A Minibinder for a Bordetella Pentapeptide Repeat Protein

The surface covered by the starting binder combined a largely hydrophobic helical face with the extended N-terminal segment of the target, a pentapeptide repeat-containing protein from Bordetella genomosp. 10. The binder had 65 residues.

Target sequence, possibly a single domain of the protein: MVTPMREDTVIKSVSIPTIAGVRRPRVAFPTGIFYEADAIGCGLEILAAKGTKLVGLDLHDQDLASLELDGIRLQGASLVGANLAGARLRKATFKHCDLRGVTLTASDMHGAHFEDCDLTAANLPDDAETVAEFVRCNIDGVSEHASQVQ

Starting binder: QIFRPLYIYDPVSGKIYPLPIDLSLSSEEKLDKVEEFIRKNIGIDFEKLDSQSKLSFASALAKLR

Computed backbone of the complex, before any changes:
């Protein structure tokens, strides 16, 4: 018998708790004690590869530079001030996203689609308008920059 | 084959479920195993989880060793 479906949005991966006193098998549970800063980025890469639609994520000020996010599907996300410099975003979709001040310099946005997004003061790659589509986006104060060559 | 448990907490039931994950699987295949498990054993459609929970599972799988 298939378990009846429910609209519970609250389940999580967890660390093994201390159970009736201390029990600590050799835990392969991925969280160890701390999330490293790049664990969120790797998680986004997995979800992008799966084509998972992600709604309402708060990614403000996150360092997402150089991530492989082809095909990522973000709706209603906040990426205010986030760093996506050098990210791969081929065929990515951003719908209803807050992208104010986002850094997208040197990113690969071929085939990307931005719809109903706020890109105020964003830093875009200089080919953005030729390789990506922007529909009903606020582009006030947008700067276009080639990646810095060092 | 090397298996590592991913532990899944359901606060509604209060249960913690161990899900053995074959480390040789691709990240996408590992996530498929999570999706199958929570649907079959907990009755939750992964696609209907809030996106922070989805990211939490994907991040946990990315660190699994």
């Amino acid at each position: 018998m298939v378990t009846p479906m429910r609209e519970d949005t609250v389940i999580k991966s967890v660390s093994i708790p201390t159970i009736a006193g201390v029990r600590r098998p050799r835990v392969a549970f991925p969280t160890g004690i701390f999330y490293e800063a790049d664990a969120i980025g790797c998680g986004l890469e997995i979800l992008a590869a799966k084509g998972t639609k992600l709604v309402g994520l708060d990614l403000h000020d996150q360092d997402l530079a150089s991530l492989e996010l082809d095909g990522i599907r973000l709706q209603g996300a906040s990426l205010v001030g986030a760093n996506l410099a050098g990210a791969r975003l081929r065929k990515a979709t951003f719908k209803h996203c807050d992208l104010r001040g986002v850094t997208l310099t040197a990113s690969d946005m071929h085939g990307a689609h931005f719809e109903d997004c706020d890109l105020t003061a964003a830093n875009l790659p200089d080919d953005a308008e030729t390789v990506a589509e922007f529909v009903r986006c606020n582009i006030d104060g947008v700067s276009e920059h080639a990646s810095q060559v060092q | 084959q090397i298996f590592r448990p991913l532990y899944i907490y359901d606060p509604v039931s209060g249960k913690i479920y161990p899900l053995p994950i074959d480390l040789s699987l691709s990240s996408e295949e590992k996530l498929d195993k999570v999706e199958e498990f929570i649907r079959k054993n907990i009755g939750i459609d992964f696609e209907k989880l809030d996106s922070q929970s989805k990211l939490s599972f994907a991040s946990a799988l990315a660190k699994l060793r």

Binder L55 and A58, in the second helix, lay against target G43 and L47, while S51 and K54 reached the loop spanning target T52 to L57. In the first helix, binder L31 met target I46 and K50, and D32 formed a salt bridge with K50. Binder Y7 and Y9, in the first strand, paired through their backbones with target V14 and K12.

All structures and binding outcomes here were predicted by computer, and none was measured. In each trial, a script made replacements in the running best, and the variant was compared with that design.

1. With R65D, the modelled interface improved, and the variant became the running best. Neither arginine nor aspartate at the binder's C-terminus touched the target steadily. Elsewhere, binder K63 gained contact with target R26 and binder L49 lost target I11. The charge reversal may have acted indirectly, but the contacts did not establish how.

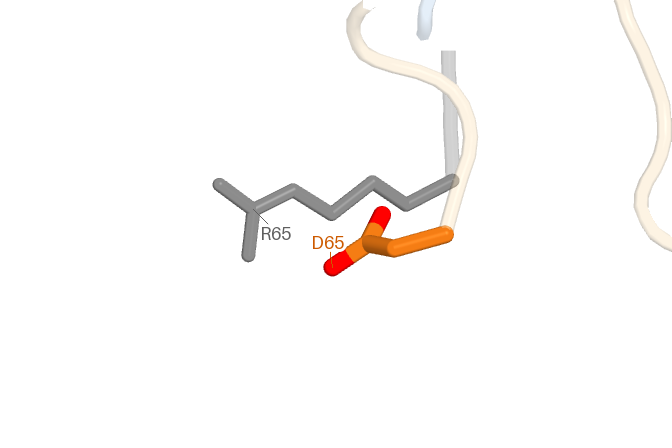
R65D, with no target residue near enough to draw; in the close-ups, old side chains are gray, new ones orange and target residues blue. In every panel, a dashed line is a polar contact in that particular model; the description keeps to bonds found in a majority of the models.

2. G43Q and F46S together caused a large deterioration in the modelled interface. Binder loop residue G43 had only grazed target T3, P4 and M5, and F46 had grazed target L47. The variant could not be placed on the target with confidence. Losing glycine's backbone freedom or phenylalanine's bulk may have disturbed the loop between the helices.

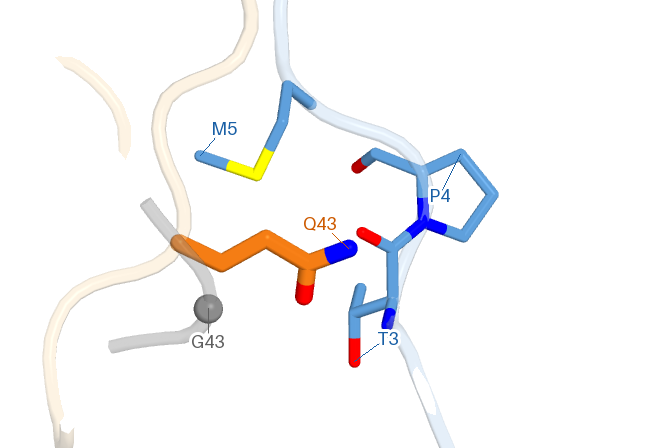
G43Q overlaid on the earlier pose, beside target T3, P4 and M5.

3. Y9K and E28V improved the modelled interface greatly, and both were carried forward. In the running best, binder Y9 had contacted target P17 and F29 and made a backbone hydrogen bond with A28. In the shifted pose, lysine both touched F29 and bonded to its backbone, and the salt bridge from binder D10 to target R6 disappeared. In the first helix, valine kept the glutamate's contacts with target A49 and K50. A small nonpolar side chain plausibly suited the alanine and the lysine's hydrocarbon stem, although neither replacement could be credited alone.

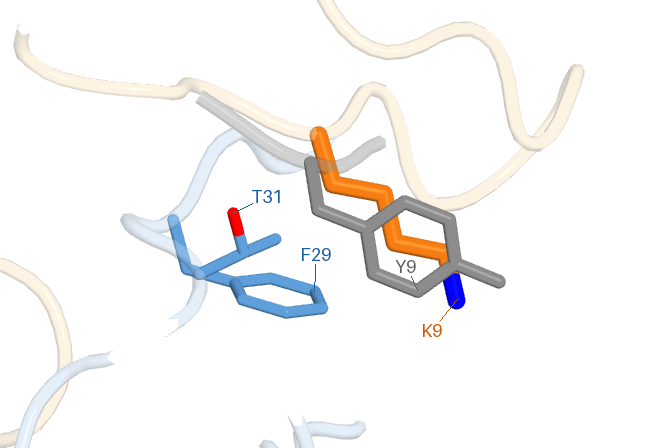
Y9K near target F29 and T31, with the old binder overlaid on the new pose.

4. The modelled interface improved on introducing Y7E and S53T, giving a new running best. Binder Y7 had rested against target T31 and bonded to its backbone, whereas glutamate only brushed F29 and P30. In the second helix, S53 had marginal contact with target K12 and V27, and threonine had no lasting partner. The pose moved, and these diminished contacts did not explain the gain.

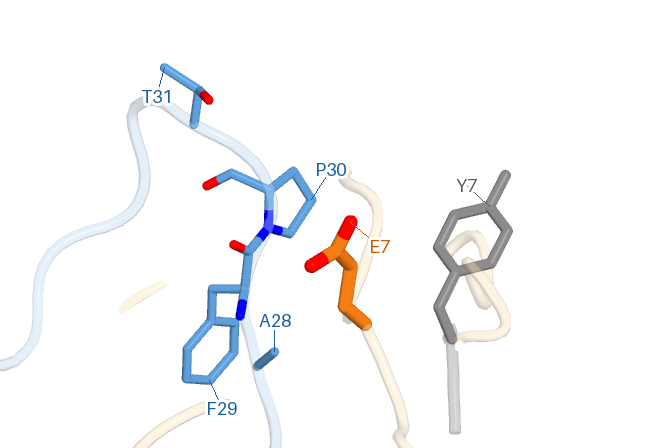
Y7E with target A28, F29, P30 and T31.

5. K63M made the modelled interface deteriorate and was discarded. Near the end of the binder's second helix, methionine touched target A39 just as lysine had. The pose shifted, bringing binder F3 to target P17 and binder I8 to target I11, yet these additions did not compensate. Lysine's charge may have mattered beside the target's acidic E36 and D38.

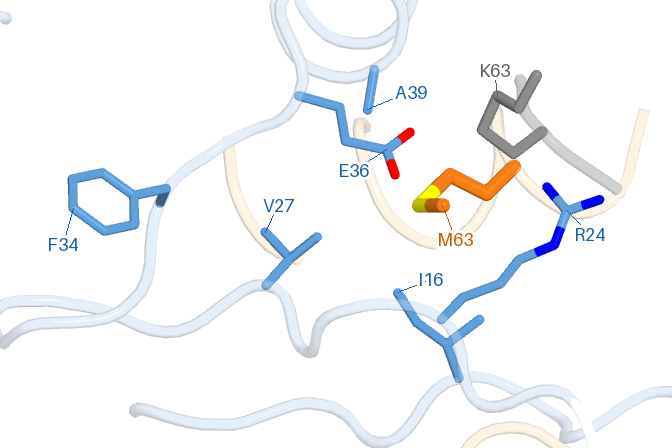
K63M with target residues including F34, E36 and A39.

6. Combining L55V with S59F led to a severe deterioration of the modelled interface. Binder L55 had reached target G43, L44, L47 and L57, but the shorter valine retained only L47 and L57. Phenylalanine still touched target A39 but could not reproduce serine's hydrogen bond to its backbone. As the pose changed, binder A62 and K63 lost target C42 and A39, respectively. An underfilled hydrophobic patch, an oversized ring or both may have unseated the second helix.

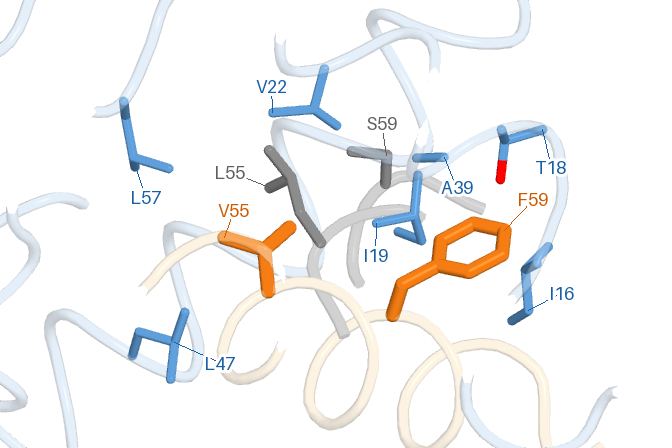
L55V and S59F with target residues including A39, L47 and L57.

7. V12K left the modelled interface essentially unchanged and was not retained. Neither side chain at this binder loop position engaged the target consistently, which probably explained the tolerance. A salt bridge from binder K63 to target D38 appeared in the shifted pose without evident benefit.

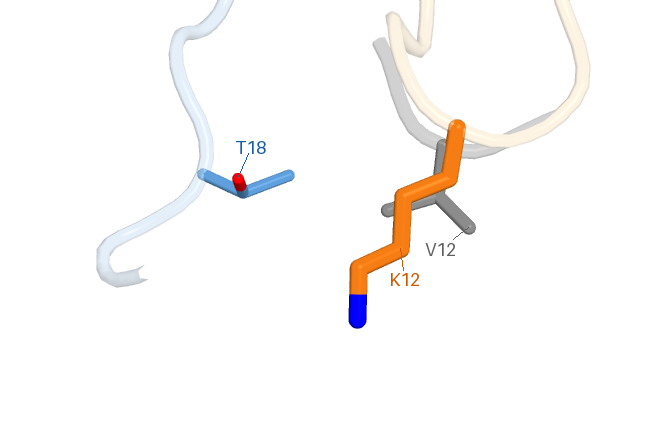
V12K near target T18, with the old binder overlaid on the new pose.

8. Under K63F, the modelled interface deteriorated sharply. The pose shifted, and phenylalanine lost the contact with target A39 that both lysine and methionine had made. A rigid ring may have fitted this helix end poorly, adding to any cost of removing the charge.

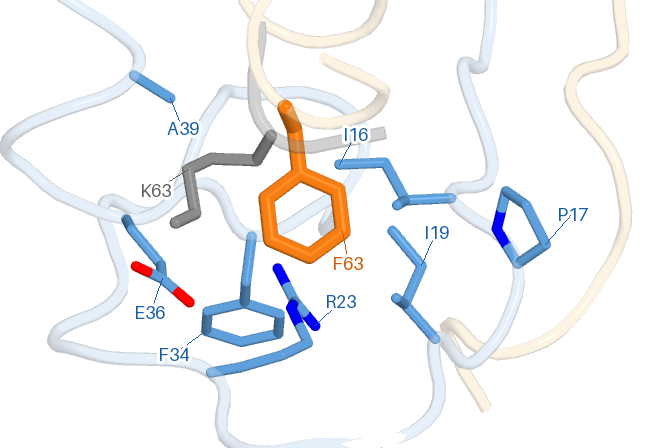
K63F with target residues including F34, E36 and A39.

9. L31F with K40P produced a marked deterioration of the modelled interface. Phenylalanine kept leucine's contacts with target I46 and K50 and added L47, which binder F46 also reached. However, binder V28 lost target A49 and K50 as the pose moved. Binder position 40 had no steady partner before or after. The larger ring may have displaced the first helix, or proline, which lacks a backbone hydrogen-bond donor, may have distorted it.

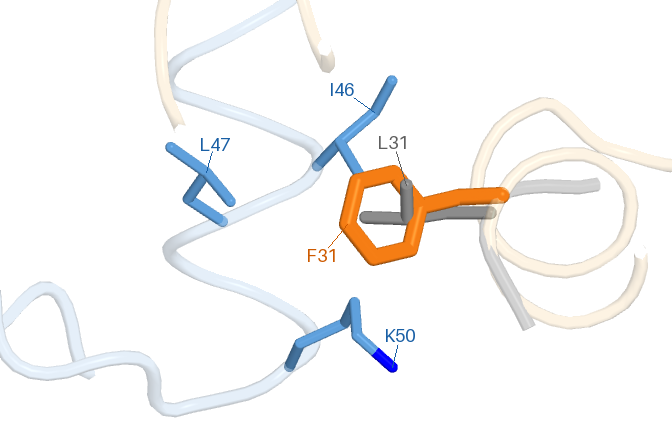
L31F beside target I46, L47 and K50, with the old binder overlaid on the new pose.

10. After K63I and L64Q, the modelled interface deteriorated. Isoleucine preserved contact with target A39 in an altered pose, but glutamine lost the hydrophobic contact between binder L64 and target I33. Either replacement could have been responsible, although the result agreed with the earlier losses from nonpolar side chains at binder position 63.

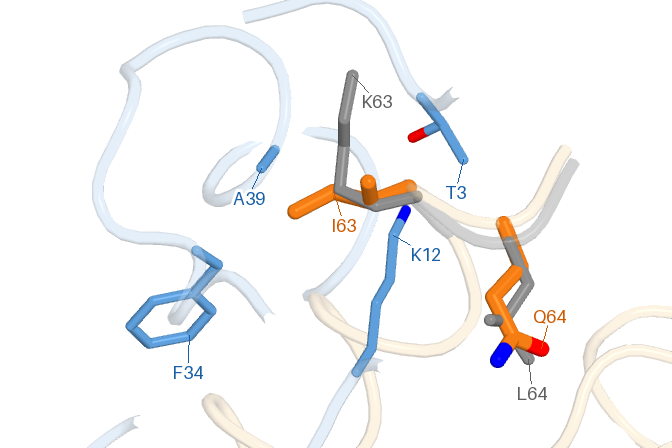
K63I and L64Q with target T3, K12, F34 and A39, the old binder overlaid on the new pose.

11. E35D made little difference to the modelled interface, so the running best stood. The shorter acid in the binder's first helix lost glutamate's salt bridge to target K50. Meanwhile the pose shifted: binder F46 met target L47, and binder K54 met target L54 and bonded to the backbone of K53. The bridge appeared dispensable, or was offset by these gains.

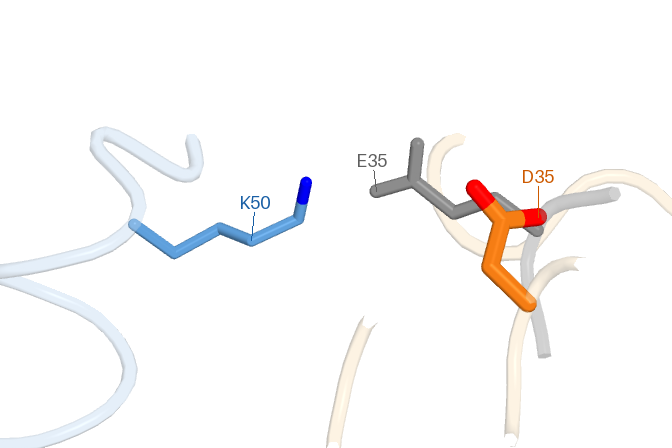
E35D beside target K50.

12. With Q52E, the modelled interface held roughly level, and the replacement was dropped. Glutamine in the binder's second helix had leaned on target L57, whereas glutamate only skimmed S15 and L57 after the pose moved. That contact apparently contributed little.

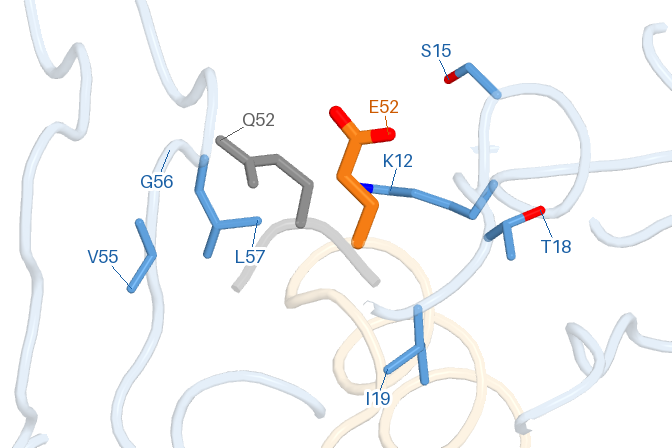
Q52E with target residues including S15, V55 and L57.

13. Pairing L31R with A60V made the modelled interface deteriorate drastically. Binder L31 had lain against target I46 and K50, while A60, in the second helix, had no stable partner. No reliable pose emerged for the variant. Placing a positive charge beside an isoleucine and a lysine was a plausible cause, though valine's lower helix propensity could have contributed.

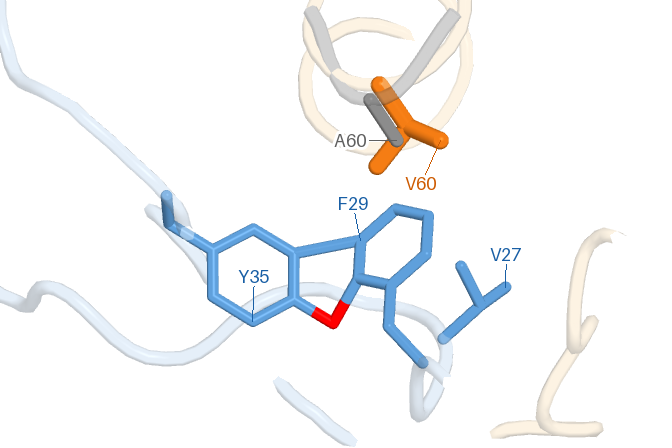
A60V overlaid on the earlier pose, near target V27, F29 and Y35.

14. V28A and L31A brought a steep deterioration in the modelled interface. These first-helix residues had together covered target I46, A49 and K50, and with both shortened the binder's placement became uncertain. Alanine generally suits helices, so lost hydrophobic packing seemed a likelier explanation than helix disruption.

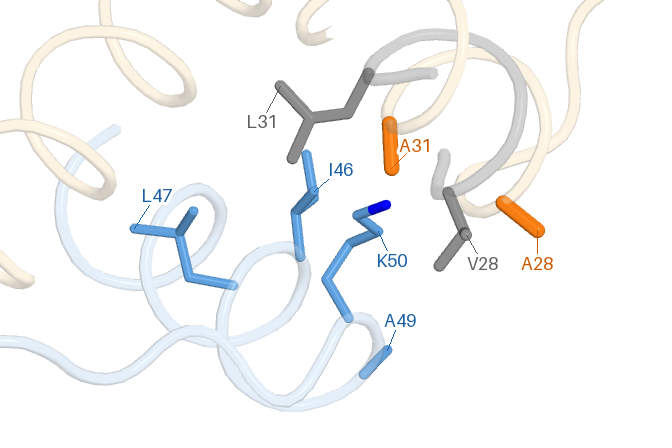
V28A and L31A overlaid on the earlier pose, with target I46, L47, A49 and K50.

15. E35A with S59I improved the modelled interface, and the variant became the running best. Alanine gave up the salt bridge to target K50. Isoleucine exchanged serine's hydrogen bond to the backbone of target A39 for nonpolar contact spanning A39 and I40. In the new pose, binder K54 gained target L47, L54 and the backbone of K53, while binder A62 and K63 lost target C42 and A39, respectively. Since losing the bridge had been neutral with E35D, better hydrophobic coverage by isoleucine was a reasonable inference, though it was never tested alone.

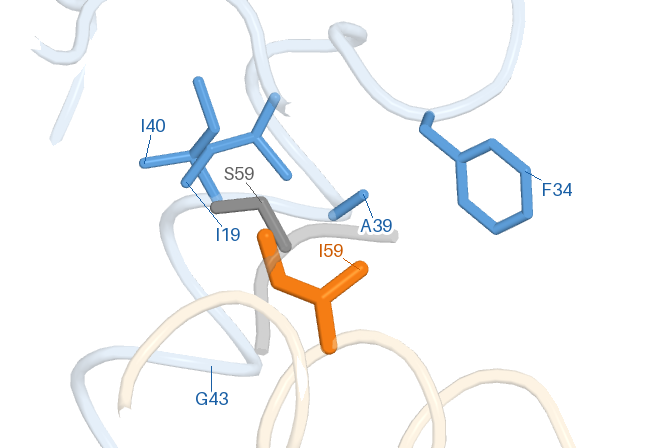
S59I with target residues including A39, I40 and G43.

16. The modelled interface deteriorated heavily with S13K and D50Y. Neither original binder loop residue had held a steady target contact, and the variant yielded no trustworthy pose, so contacts offered no explanation. Aspartate often caps the start of a helix, and losing it just before the second helix may have mattered.

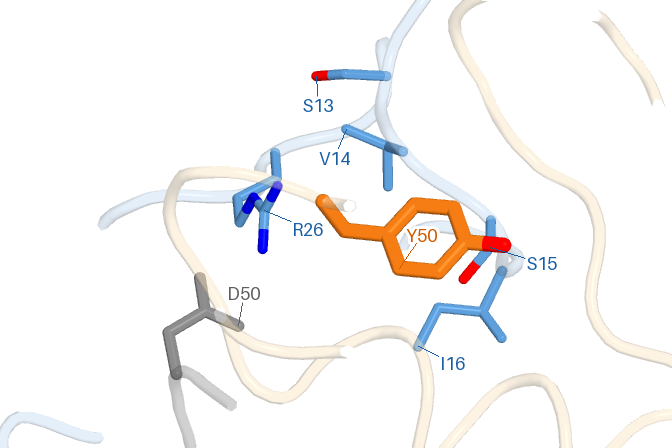
D50Y overlaid on the earlier pose, near target S13 to I16 and R26.

17. E47T caused the modelled interface to deteriorate and was not kept. Glutamate in the binder's interhelical loop had lightly touched target K50, T52 and K53, whereas threonine had no persistent contact. With the pose shifted, binder K54 lost target L54 and binder F57 gained target P30. The acid may have offered a loose electrostatic attraction to the target's lysines.

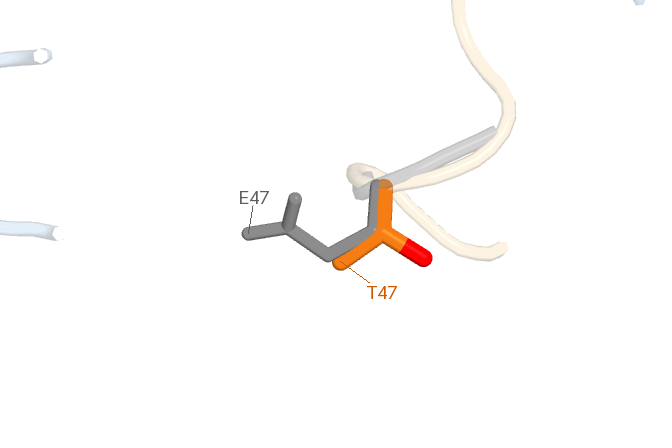
E47T, with the old binder overlaid on the new pose and no target residue near enough to draw.

The best design overall came from trial 15 and carried Y7E, Y9K, E28V, E35A, S53T, S59I and R65D. Its interface was confidently modelled and greatly improved over the start.

Final binder: QIFRPLEIKDPVSGKIYPLPIDLSLSSVEKLDKVAEFIRKNIGIDFEKLDSQTKLSFAIALAKLD

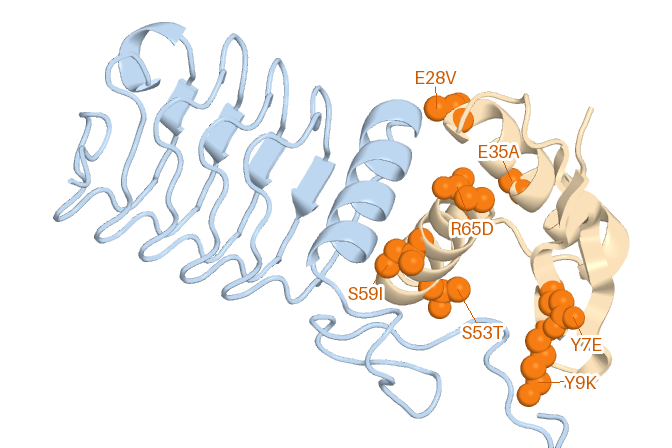
The final complex, with the target pale blue, the binder pale orange and side chains differing from the start as orange spheres.

The predictions favored aliphatic side chains against the target's helical face: binder V28 and L31 over target I46, A49 and K50; binder L55 and A58 around target G43 and L47; and binder I59 against target A39 and I40. Polar binder residues bordered this patch, with S51 and K54 bonding to the backbones of target V55 and K53, and D32 pairing with target K50. The early strand pairing and the salt bridge from binder position 35 were absent from the final interface.

On the binder, the predictions also favored keeping E47 and K63 and placing aspartate at position 65, despite their lack of firm final contacts. They argued against nonpolar residues at 63 and, on the less certain evidence of paired replacements, against shrinking 28, 31 or 55, placing arginine at 31, introducing aromatic rings at 31 or 59 or proline at 40, and disturbing loop residues G43, F46, S13 and D50.